Changing an antibody Fv against a rhodanese-like protein

The starting design was an antibody Fv that sat mainly across the target's loops and the end of an adjoining helix, with VH providing most of the contact. The target was thiosulfate sulfurtransferase/rhodanese-like domain-containing protein 1, isoform X1, from Galeopterus variegatus. All structures and binding outcomes here were predicted by computer, and none was measured.

Target: MAAVPPVPLPLKALVPPPSAPTVSLPELRSLLASGRARLFDVRSREEAAAGTIPGALNIPVSELESALQMEPAAFKALYSAEKPEPEDENLVFFCQMGKRGFQATQLAQGLGYTGARNYTGAYREWFEKEG

Starting design: VH: QVQLQQSDAELVKPGASVKISCKASGYTFTRYLMHWVKQKPEQGLEWIGYIRPSYGKAKYNEKFKGKATLTADKSSSTAYMQLNSLTSEDSAVYFCKMQRVEYWGQGTTLTVSS VL: DIVMTQSQKFMSTSLGNRVSVTCKASQNVFDNFAWFQQKPGQSPKTLIYSISYRASGVPDRFTGSGSGTDFTLTINNVQSEDLAEYFCQQHRGARLTFGGGTKLEIK

Modelled complex:
Amino acid sequence: MAAVPPVPLPLKALVPPPSAPTVSLPELRSLLASGRARLFDVRSREEAAAGTIPGALNIPVSELESALQMEPAAFKALYSAEKPEPEDENLVFFCQMGKRGFQATQLAQGLGYTGARNYTGAYREWFEKEG
Amino acid sequence: QVQLQQSDAELVKPGASVKISCKASGYTFTRYLMHWVKQKPEQGLEWIGYIRPSYGKAKYNEKFKGKATLTADKSSSTAYMQLNSLTSEDSAVYFCKMQRVEYWGQGTTLTVSS
Amino acid sequence: DIVMTQSQKFMSTSLGNRVSVTCKASQNVFDNFAWFQQKPGQSPKTLIYSISYRASGVPDRFTGSGSGTDFTLTINNVQSEDLAEYFCQQHRGARLTFGGGTKLEIK
Repeated sequence: MAAVPPVPLPLKALVPPPSAPTVSLPELRSLLASGRARLFDVRSREEAAAGTIPGALNIPVSELESALQMEPAAFKALYSAEKPEPEDENLVFFCQMGKRGFQATQLAQGLGYTGARNYTGAYREWFEKEG
Repeated sequence: QVQLQQSDAELVKPGASVKISCKASGYTFTRYLMHWVKQKPEQGLEWIGYIRPSYGKAKYNEKFKGKATLTADKSSSTAYMQLNSLTSEDSAVYFCKMQRVEYWGQGTTLTVSS
Repeated sequence: DIVMTQSQKFMSTSLGNRVSVTCKASQNVFDNFAWFQQKPGQSPKTLIYSISYRASGVPDRFTGSGSGTDFTLTINNVQSEDLAEYFCQQHRGARLTFGGGTKLEIK
């Protein structure tokens, strides 16, 4: 099939753009303390190597679509972690300043991960307040 | 442009099996979950399950485990639902539905009649 | 399972009026929420997604509002083609549950 698949939700969405579910720092701390969240650092590998939120899995946003569509065994081989499932709650994406985290959250939602949430404070807030 | 074209209505006897197809076009078939939904006349909608077409993993509403089997063929962009051991309770309209909420198949009417 | 409740099974109104259909979720569904219209003999048609965003081709007299557990579909300036059943859906956790539906009659 040669046609570019339509995105059923708007690339040219209503103004303002559709929101993505978020999580605040206090809620994120609570979820992490109870083991109820999985963190995904969608910054570049170089950014994540310089420091990340403890326990975060680094998947650069450029790879995320492919990562979430690959077989679970391939995901585990590439990222050394279990692939998230569509049923999973509190799949938290973050980046440096918030933009890539928003993009990652919408991408994951569009792939069926309805538990995807954006940590809007991002690594900058975490580092300032936690780190 | 997005289209989910389902196979034709079926009239079958109790005890038989049926396989309903849902051919997708106008989008990347492997990107989205494909859901299946049952609607009985004058009753609510029931979720049967979904399949992830990129690698064929399915999840089921517990009520339909053993009744329904979901598969997908990436090369033809077609999702399938097989219903086994049919009874009159299985008479319904069955929809495929892309994960994104805007897109429904036209429905396939199944009539199980002795 | 998250139970979706539409307390009004039937509603009757006149052309040009405003009507509101409600839906309550037993748990927070965030924005994993949509409204559908189903006309007799047809498949469902999506009206509203993510609580308040109209699907392509849906007239702006249809609006969605609410949050978390309480949702409302408002139809302004009701038209004869709005004779249909309206139901809500949640899709949190990739599991779908549906409201029981509200049938709108036009006098």

Numbering runs sequentially along each chain, without an antibody numbering scheme. Binder residues are marked VH or VL, and unmarked residues are the target's.

VH Lys57 and VH Lys59 formed salt bridges to an acidic loop carrying Glu85 and Glu87, while VH Leu33, VH Tyr50 and VL Ala94 surrounded Pro86. VH Arg31 paired with Glu65, VH Arg52 hydrogen-bonded to the Leu111 backbone, and the backbone of the third VL binding loop held Thr114.

The first trial made VH Arg52Phe/Glu102Ala. The arginine had bonded to Leu111, while the glutamate had no lasting contact. The variant was predicted to bind far less strongly than the starting design. The phenylalanine lay against Pro86 and Tyr113, and the alanine grazed Val15. A phenyl ring cannot donate the lost hydrogen bond, which may explain why its packing did not compensate.

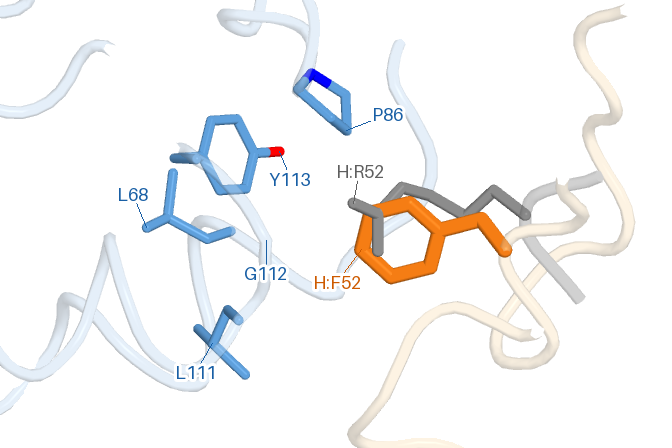
VH Arg52Phe near Pro86, Leu111 and Tyr113, with the old side chain gray, the new one orange and target residues blue. Throughout, dashed lines are the polar contacts of just the one model drawn; a bond that most other predictions lack is treated as absent in the text.

Next came VH Leu33Tyr/Tyr103Asp. The leucine had touched Pro86 and Gly112, and the old tyrosine had no steady partner. The prediction classed this variant as affinity-lowering. The pose shifted, and VH Tyr33 bonded to the Leu111 backbone while VH Arg52 lost its own bond there. VH Tyr50 also left Pro86, so the larger ring may have displaced useful neighbors.

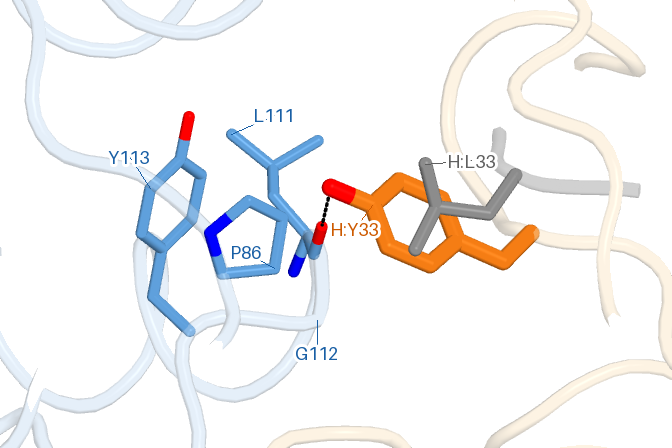
VH Leu33Tyr beside target Pro86, Leu111 and Gly112.

VL Arg92Asn/Gly93Val replaced an arginine salt-bridged to Glu89 and a glycine whose backbone bonded to Thr114. Predicted binding improved, and this became the working design. VL Asn92 made backbone bonds to Thr114 and Gly115 and a hydrogen bond to Arg117, while VL Val93 rested against Glu87 and Glu89. The pose shifted, bringing VH Tyr32 and VH Met98 onto Leu11 and loosening contact with Gln69. The broader fit probably outweighed the lost salt bridge, though neither change was tested alone.

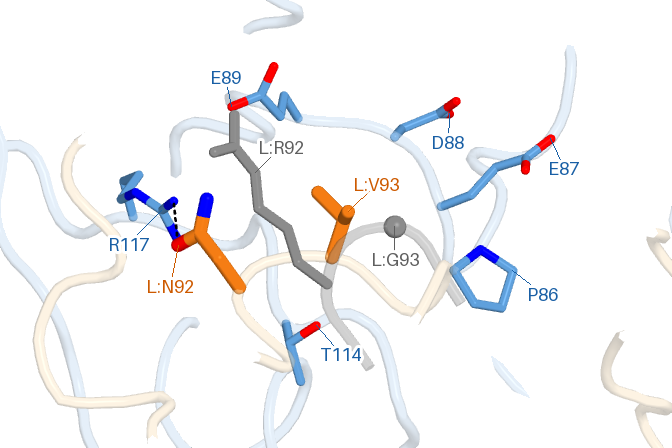
VL Arg92Asn/Gly93Val among target Glu87, Glu89, Thr114 and Arg117.

VL Asn32Ala/Ala94Leu altered an asparagine bonded to the Thr114 backbone and an alanine that met Pro86 through both packing and a backbone bond. Predicted binding was far lower. No reliable pose emerged, but leucine may have been too bulky for so close an approach, and alanine could not supply asparagine's side-chain bond.

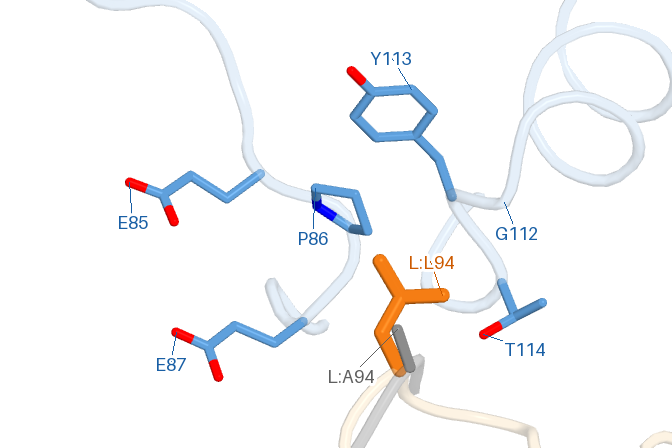
VL Ala94Leu laid onto the earlier pose, near target Pro86 and Thr114.

The next trial joined VH Arg52Leu/VL Asn92Tyr, replacing the hydrogen-bond partners of Leu111 and Arg117, respectively. Following these changes, the Fv was expected to bind far more weakly. Its placement was uncertain, though the missing arginine donor and the added tyrosine bulk were both plausible causes.

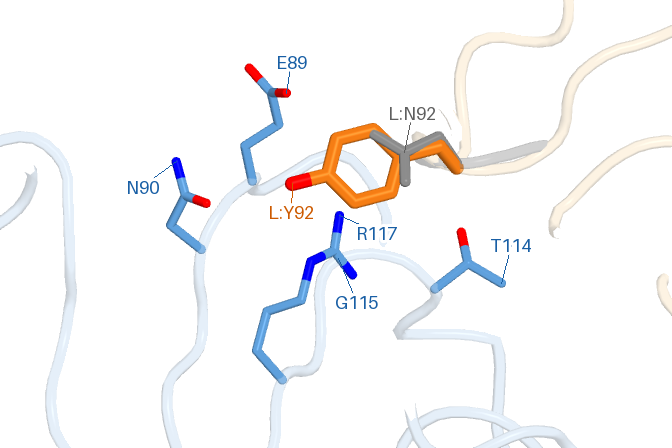
VL Asn92Tyr laid onto the earlier pose, near target Thr114, Gly115 and Arg117.

In VH Ser54Gly/Lys59Leu, the old serine had only brushed Gln69, whereas the lysine had bridged Glu85 and Glu87. With these changes in place, computed binding was far weaker than for the working design. The complex could not be placed reliably. Removing a positive charge from beside the acidic loop seemed the likelier cause, although glycine might also have loosened the binder's loop.

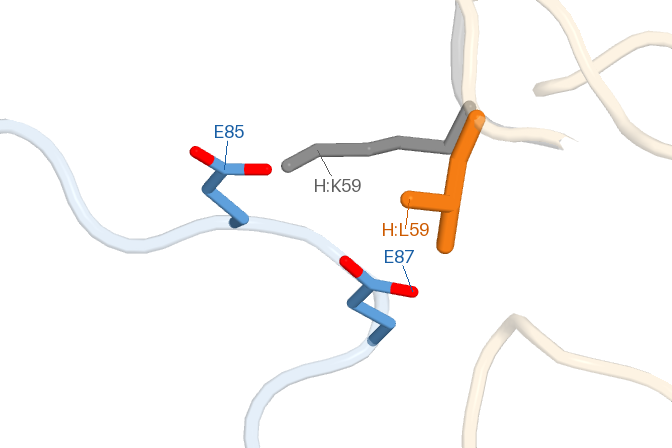
VH Lys59Leu laid onto the earlier pose, facing target Glu85 and Glu87.

VH Tyr32Asn/Tyr55Trp exchanged two tyrosines. The first had touched Leu11 and bonded to its backbone, and the second had lain along Met70, Glu71 and Pro72 while bonding to Lys83. The variant was predicted to bind far less strongly than the working design, and had no dependable pose. Asparagine offers less nonpolar surface and tryptophan lacks the hydroxyl, so either could have spoiled the fit.

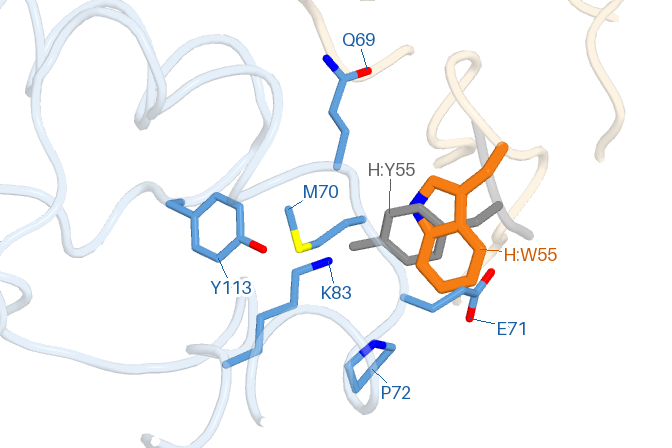
VH Tyr55Trp beside target Met70, Glu71, Pro72 and Lys83.

VH Arg52Glu/Ser54Gly revisited the arginine bonded to Leu111 and the serine near Gln69. This variant was computed to be strongly affinity-lowering. The glutamate touched Pro86 without bonding to Leu111, the glycine had no stable contact, and VH Tyr55 left Met70. Like phenylalanine and leucine, glutamate offers no side-chain donor to a backbone carbonyl, suggesting a shared cause.

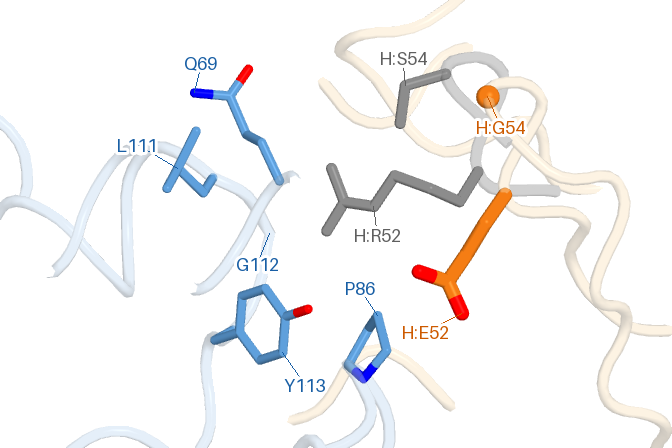
VH Arg52Glu/Ser54Gly near target Gln69, Pro86 and Leu111.

VL Asp31Asn/Asn92Lys changed an aspartate bonded to Ser19 and the asparagine engaging Thr114, Gly115 and Arg117. Modelled binding worsened. The Ser19 bond and the backbone bonds survived, but the Arg117 bond disappeared, as did one from VL Gln27 to Glu89. Lysine's side chain cannot accept a hydrogen bond from arginine, which may have contributed.

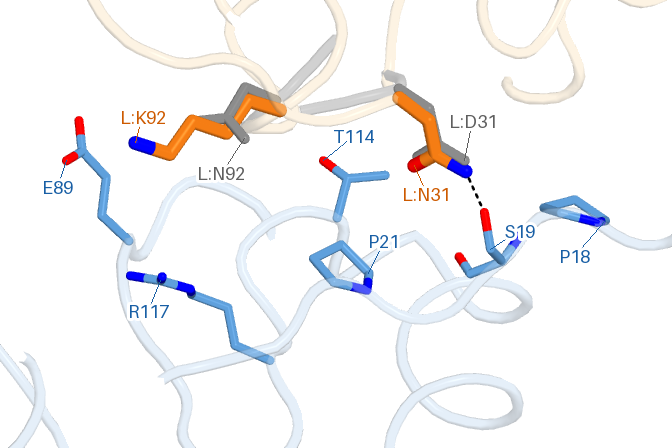
VL Asp31Asn/Asn92Lys with target Ser19, Glu89, Thr114 and Arg117.

VH Tyr55Ala/Met98Ile replaced the ring spanning Met70 to Pro72 and a methionine touching Leu11. Expected binding was far lower, and no trustworthy pose was found. Alanine presumably left the ring's patch uncovered, and branched isoleucine may have fitted less easily than flexible methionine.

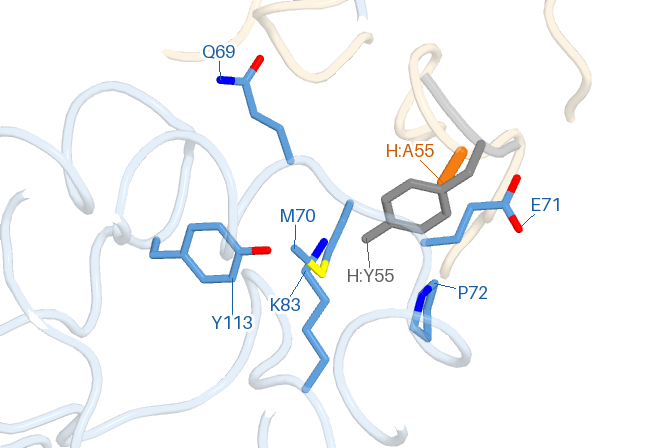
VH Tyr55Ala laid onto the earlier pose, beside target Met70, Pro72 and Lys83.

VH Arg31Lys/VL Asn92Arg changed the arginine contacting Glu65 and Leu111 and the asparagine bonded to Arg117. Afterward, the Fv was predicted to bind about as strongly as before, and the working design stood. Lysine preserved both VH contacts. VL Arg92 kept the backbone bonds and added hydrogen bonds to Asn90 and the Glu89 backbone, perhaps offsetting repulsion from nearby Arg117. The lysine tried earlier at that VL position had found no such compensation.

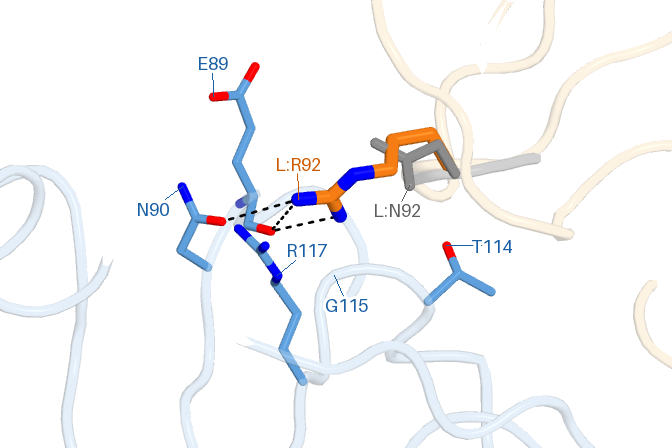
VL Asn92Arg among target Glu89, Asn90 and Arg117.

VH Met98Trp/VL Val93Lys replaced the methionine on Leu11 and the valine against Glu87 and Glu89. With these in place, predicted binding was weaker than for the working design. The lysine gained a salt bridge to Glu89 but lost the backbone bond to Thr114. Tryptophan only skimmed Leu11 and Val15, and VH Tyr32 lost its packing against Leu11. The new charge pair apparently could not repay the poorer fit.

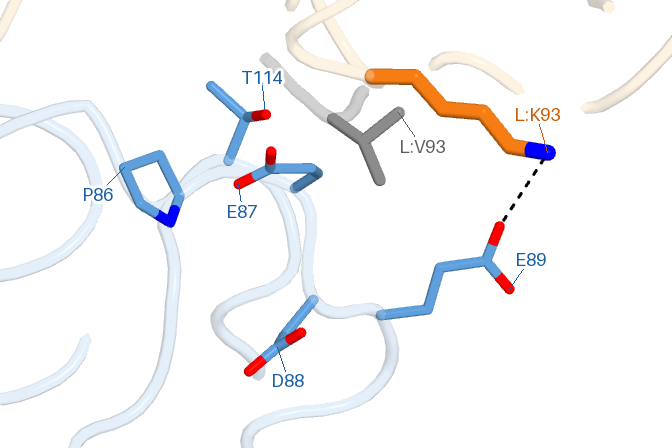
VL Val93Lys near target Glu87, Glu89 and Thr114.

VH Arg31Phe/Glu102Asp removed the arginine paired with Glu65 and shortened a glutamate that lacked a regular partner. The prediction marked the variant as sharply affinity-lowering and left its pose unresolved. Since lysine had been tolerated in place of this arginine, loss of the positive charge was a reasonable suspect.

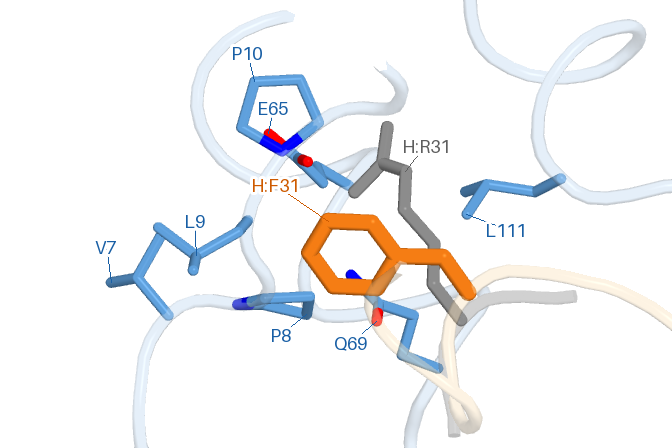
VH Arg31Phe laid onto the earlier pose, near target Glu65 and Leu111.

VH Tyr103Phe/VL Val93Ala altered a tyrosine without persistent contacts and the valine touching Glu87, Glu89 and Thr114. Computed binding improved, and both changes entered the working design. The alanine still touched both glutamates, though without the Thr114 bond, and the phenylalanine found no steady partner. Elsewhere, VH Arg100 reached Pro18, VH Val101 met Val15 and VL His91 settled against Thr114. The smaller side chains may have let their neighbors sit closer.

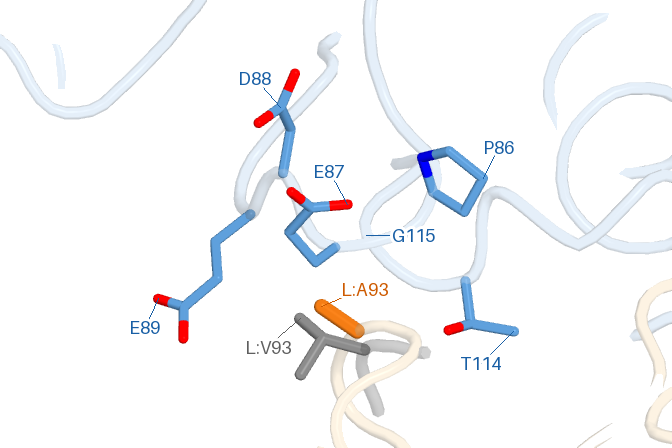
VL Val93Ala beside target Glu87, Glu89 and Thr114.

VH Leu33Val/VL Tyr49Arg changed the leucine against Pro86 and Gly112 and a framework tyrosine resting on Pro16. Modelled binding was far lower, with no convincing pose. Proline rings suit nonpolar and aromatic partners, so the shorter valine and the charged arginine could each have cost packing.

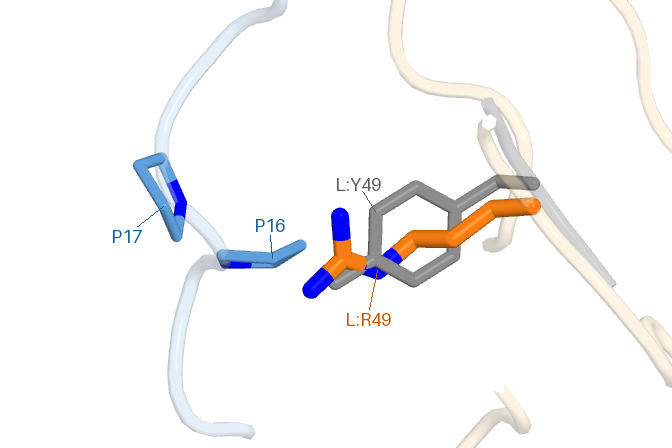
VL Tyr49Arg laid onto the earlier pose, beside target Pro16 and Pro17.

VH Arg100Asn/VL Tyr53Asn replaced an arginine that bonded to the Pro16 backbone and touched Pro18 and Gly110, and a tyrosine by then without stable contact. Following these changes, the Fv was predicted to bind more strongly, and both were kept. VH Asn100 only grazed Gln109 and Thr114, and VL Asn53 gained no lasting partner. New packing joined VH Tyr50 to Glu87 and VH Gln99 to Gly112, while VH Glu102 replaced VH Val101 against Val15. The changed residues' own contacts did not explain the gain.

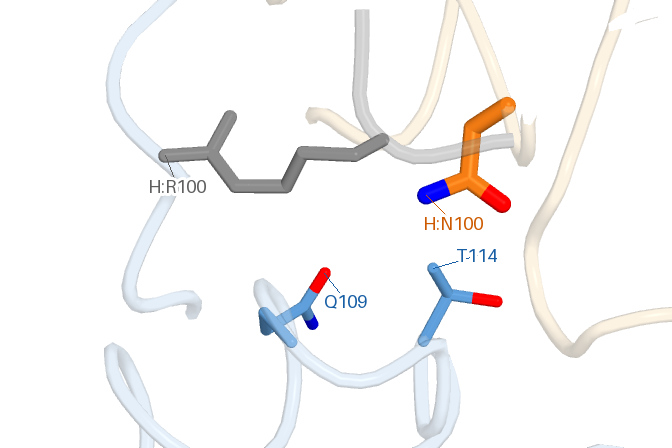
VH Arg100Asn near target Gln109 and Thr114, with the earlier binder laid onto the variant's pose.

This design was the best overall, with a confidently modelled interface and far better predicted binding than the start. It carried VH Arg100Asn/Tyr103Phe and VL Tyr53Asn/Arg92Asn/Gly93Ala.

Final design: VH: QVQLQQSDAELVKPGASVKISCKASGYTFTRYLMHWVKQKPEQGLEWIGYIRPSYGKAKYNEKFKGKATLTADKSSSTAYMQLNSLTSEDSAVYFCKMQNVEFWGQGTTLTVSS VL: DIVMTQSQKFMSTSLGNRVSVTCKASQNVFDNFAWFQQKPGQSPKTLIYSISNRASGVPDRFTGSGSGTDFTLTINNVQSEDLAEYFCQQHNAARLTFGGGTKLEIK

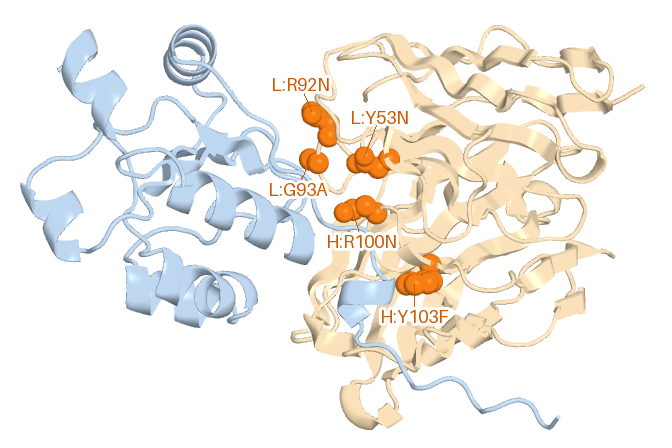
The final complex, with the target pale blue, the binder pale orange and side chains that differ from the start as orange spheres.

The predictions favored positive side chains facing the target's acids: arginine or lysine at VH 31 for Glu65, and lysines at VH 57 and VH 59 for Glu85 and Glu87. They also favored arginine at VH 52 as a donor to the Leu111 backbone, leucine at VH 33 against Pro86, and tyrosine at VH 55 along Met70 to Pro72. The nonpolar stretch from Leu11 to Pro17 suited aromatic or hydrophobic partners, including VH Tyr32, VH Met98, VH Phe103 and VL Tyr49. At VL 92 to 94, a compact asparagine, alanine, alanine run suited backbone bonding to Pro86, Thr114 and Gly115, with the asparagine also engaging Arg117.

The predictions disfavored removing those charges and donors, stripping the contacting tyrosine rings, and placing bulky residues at VH 33, VH 98, VL 93 or VL 94, even where a new bond formed. Because every trial paired two changes, these preferences for individual positions remain inferences.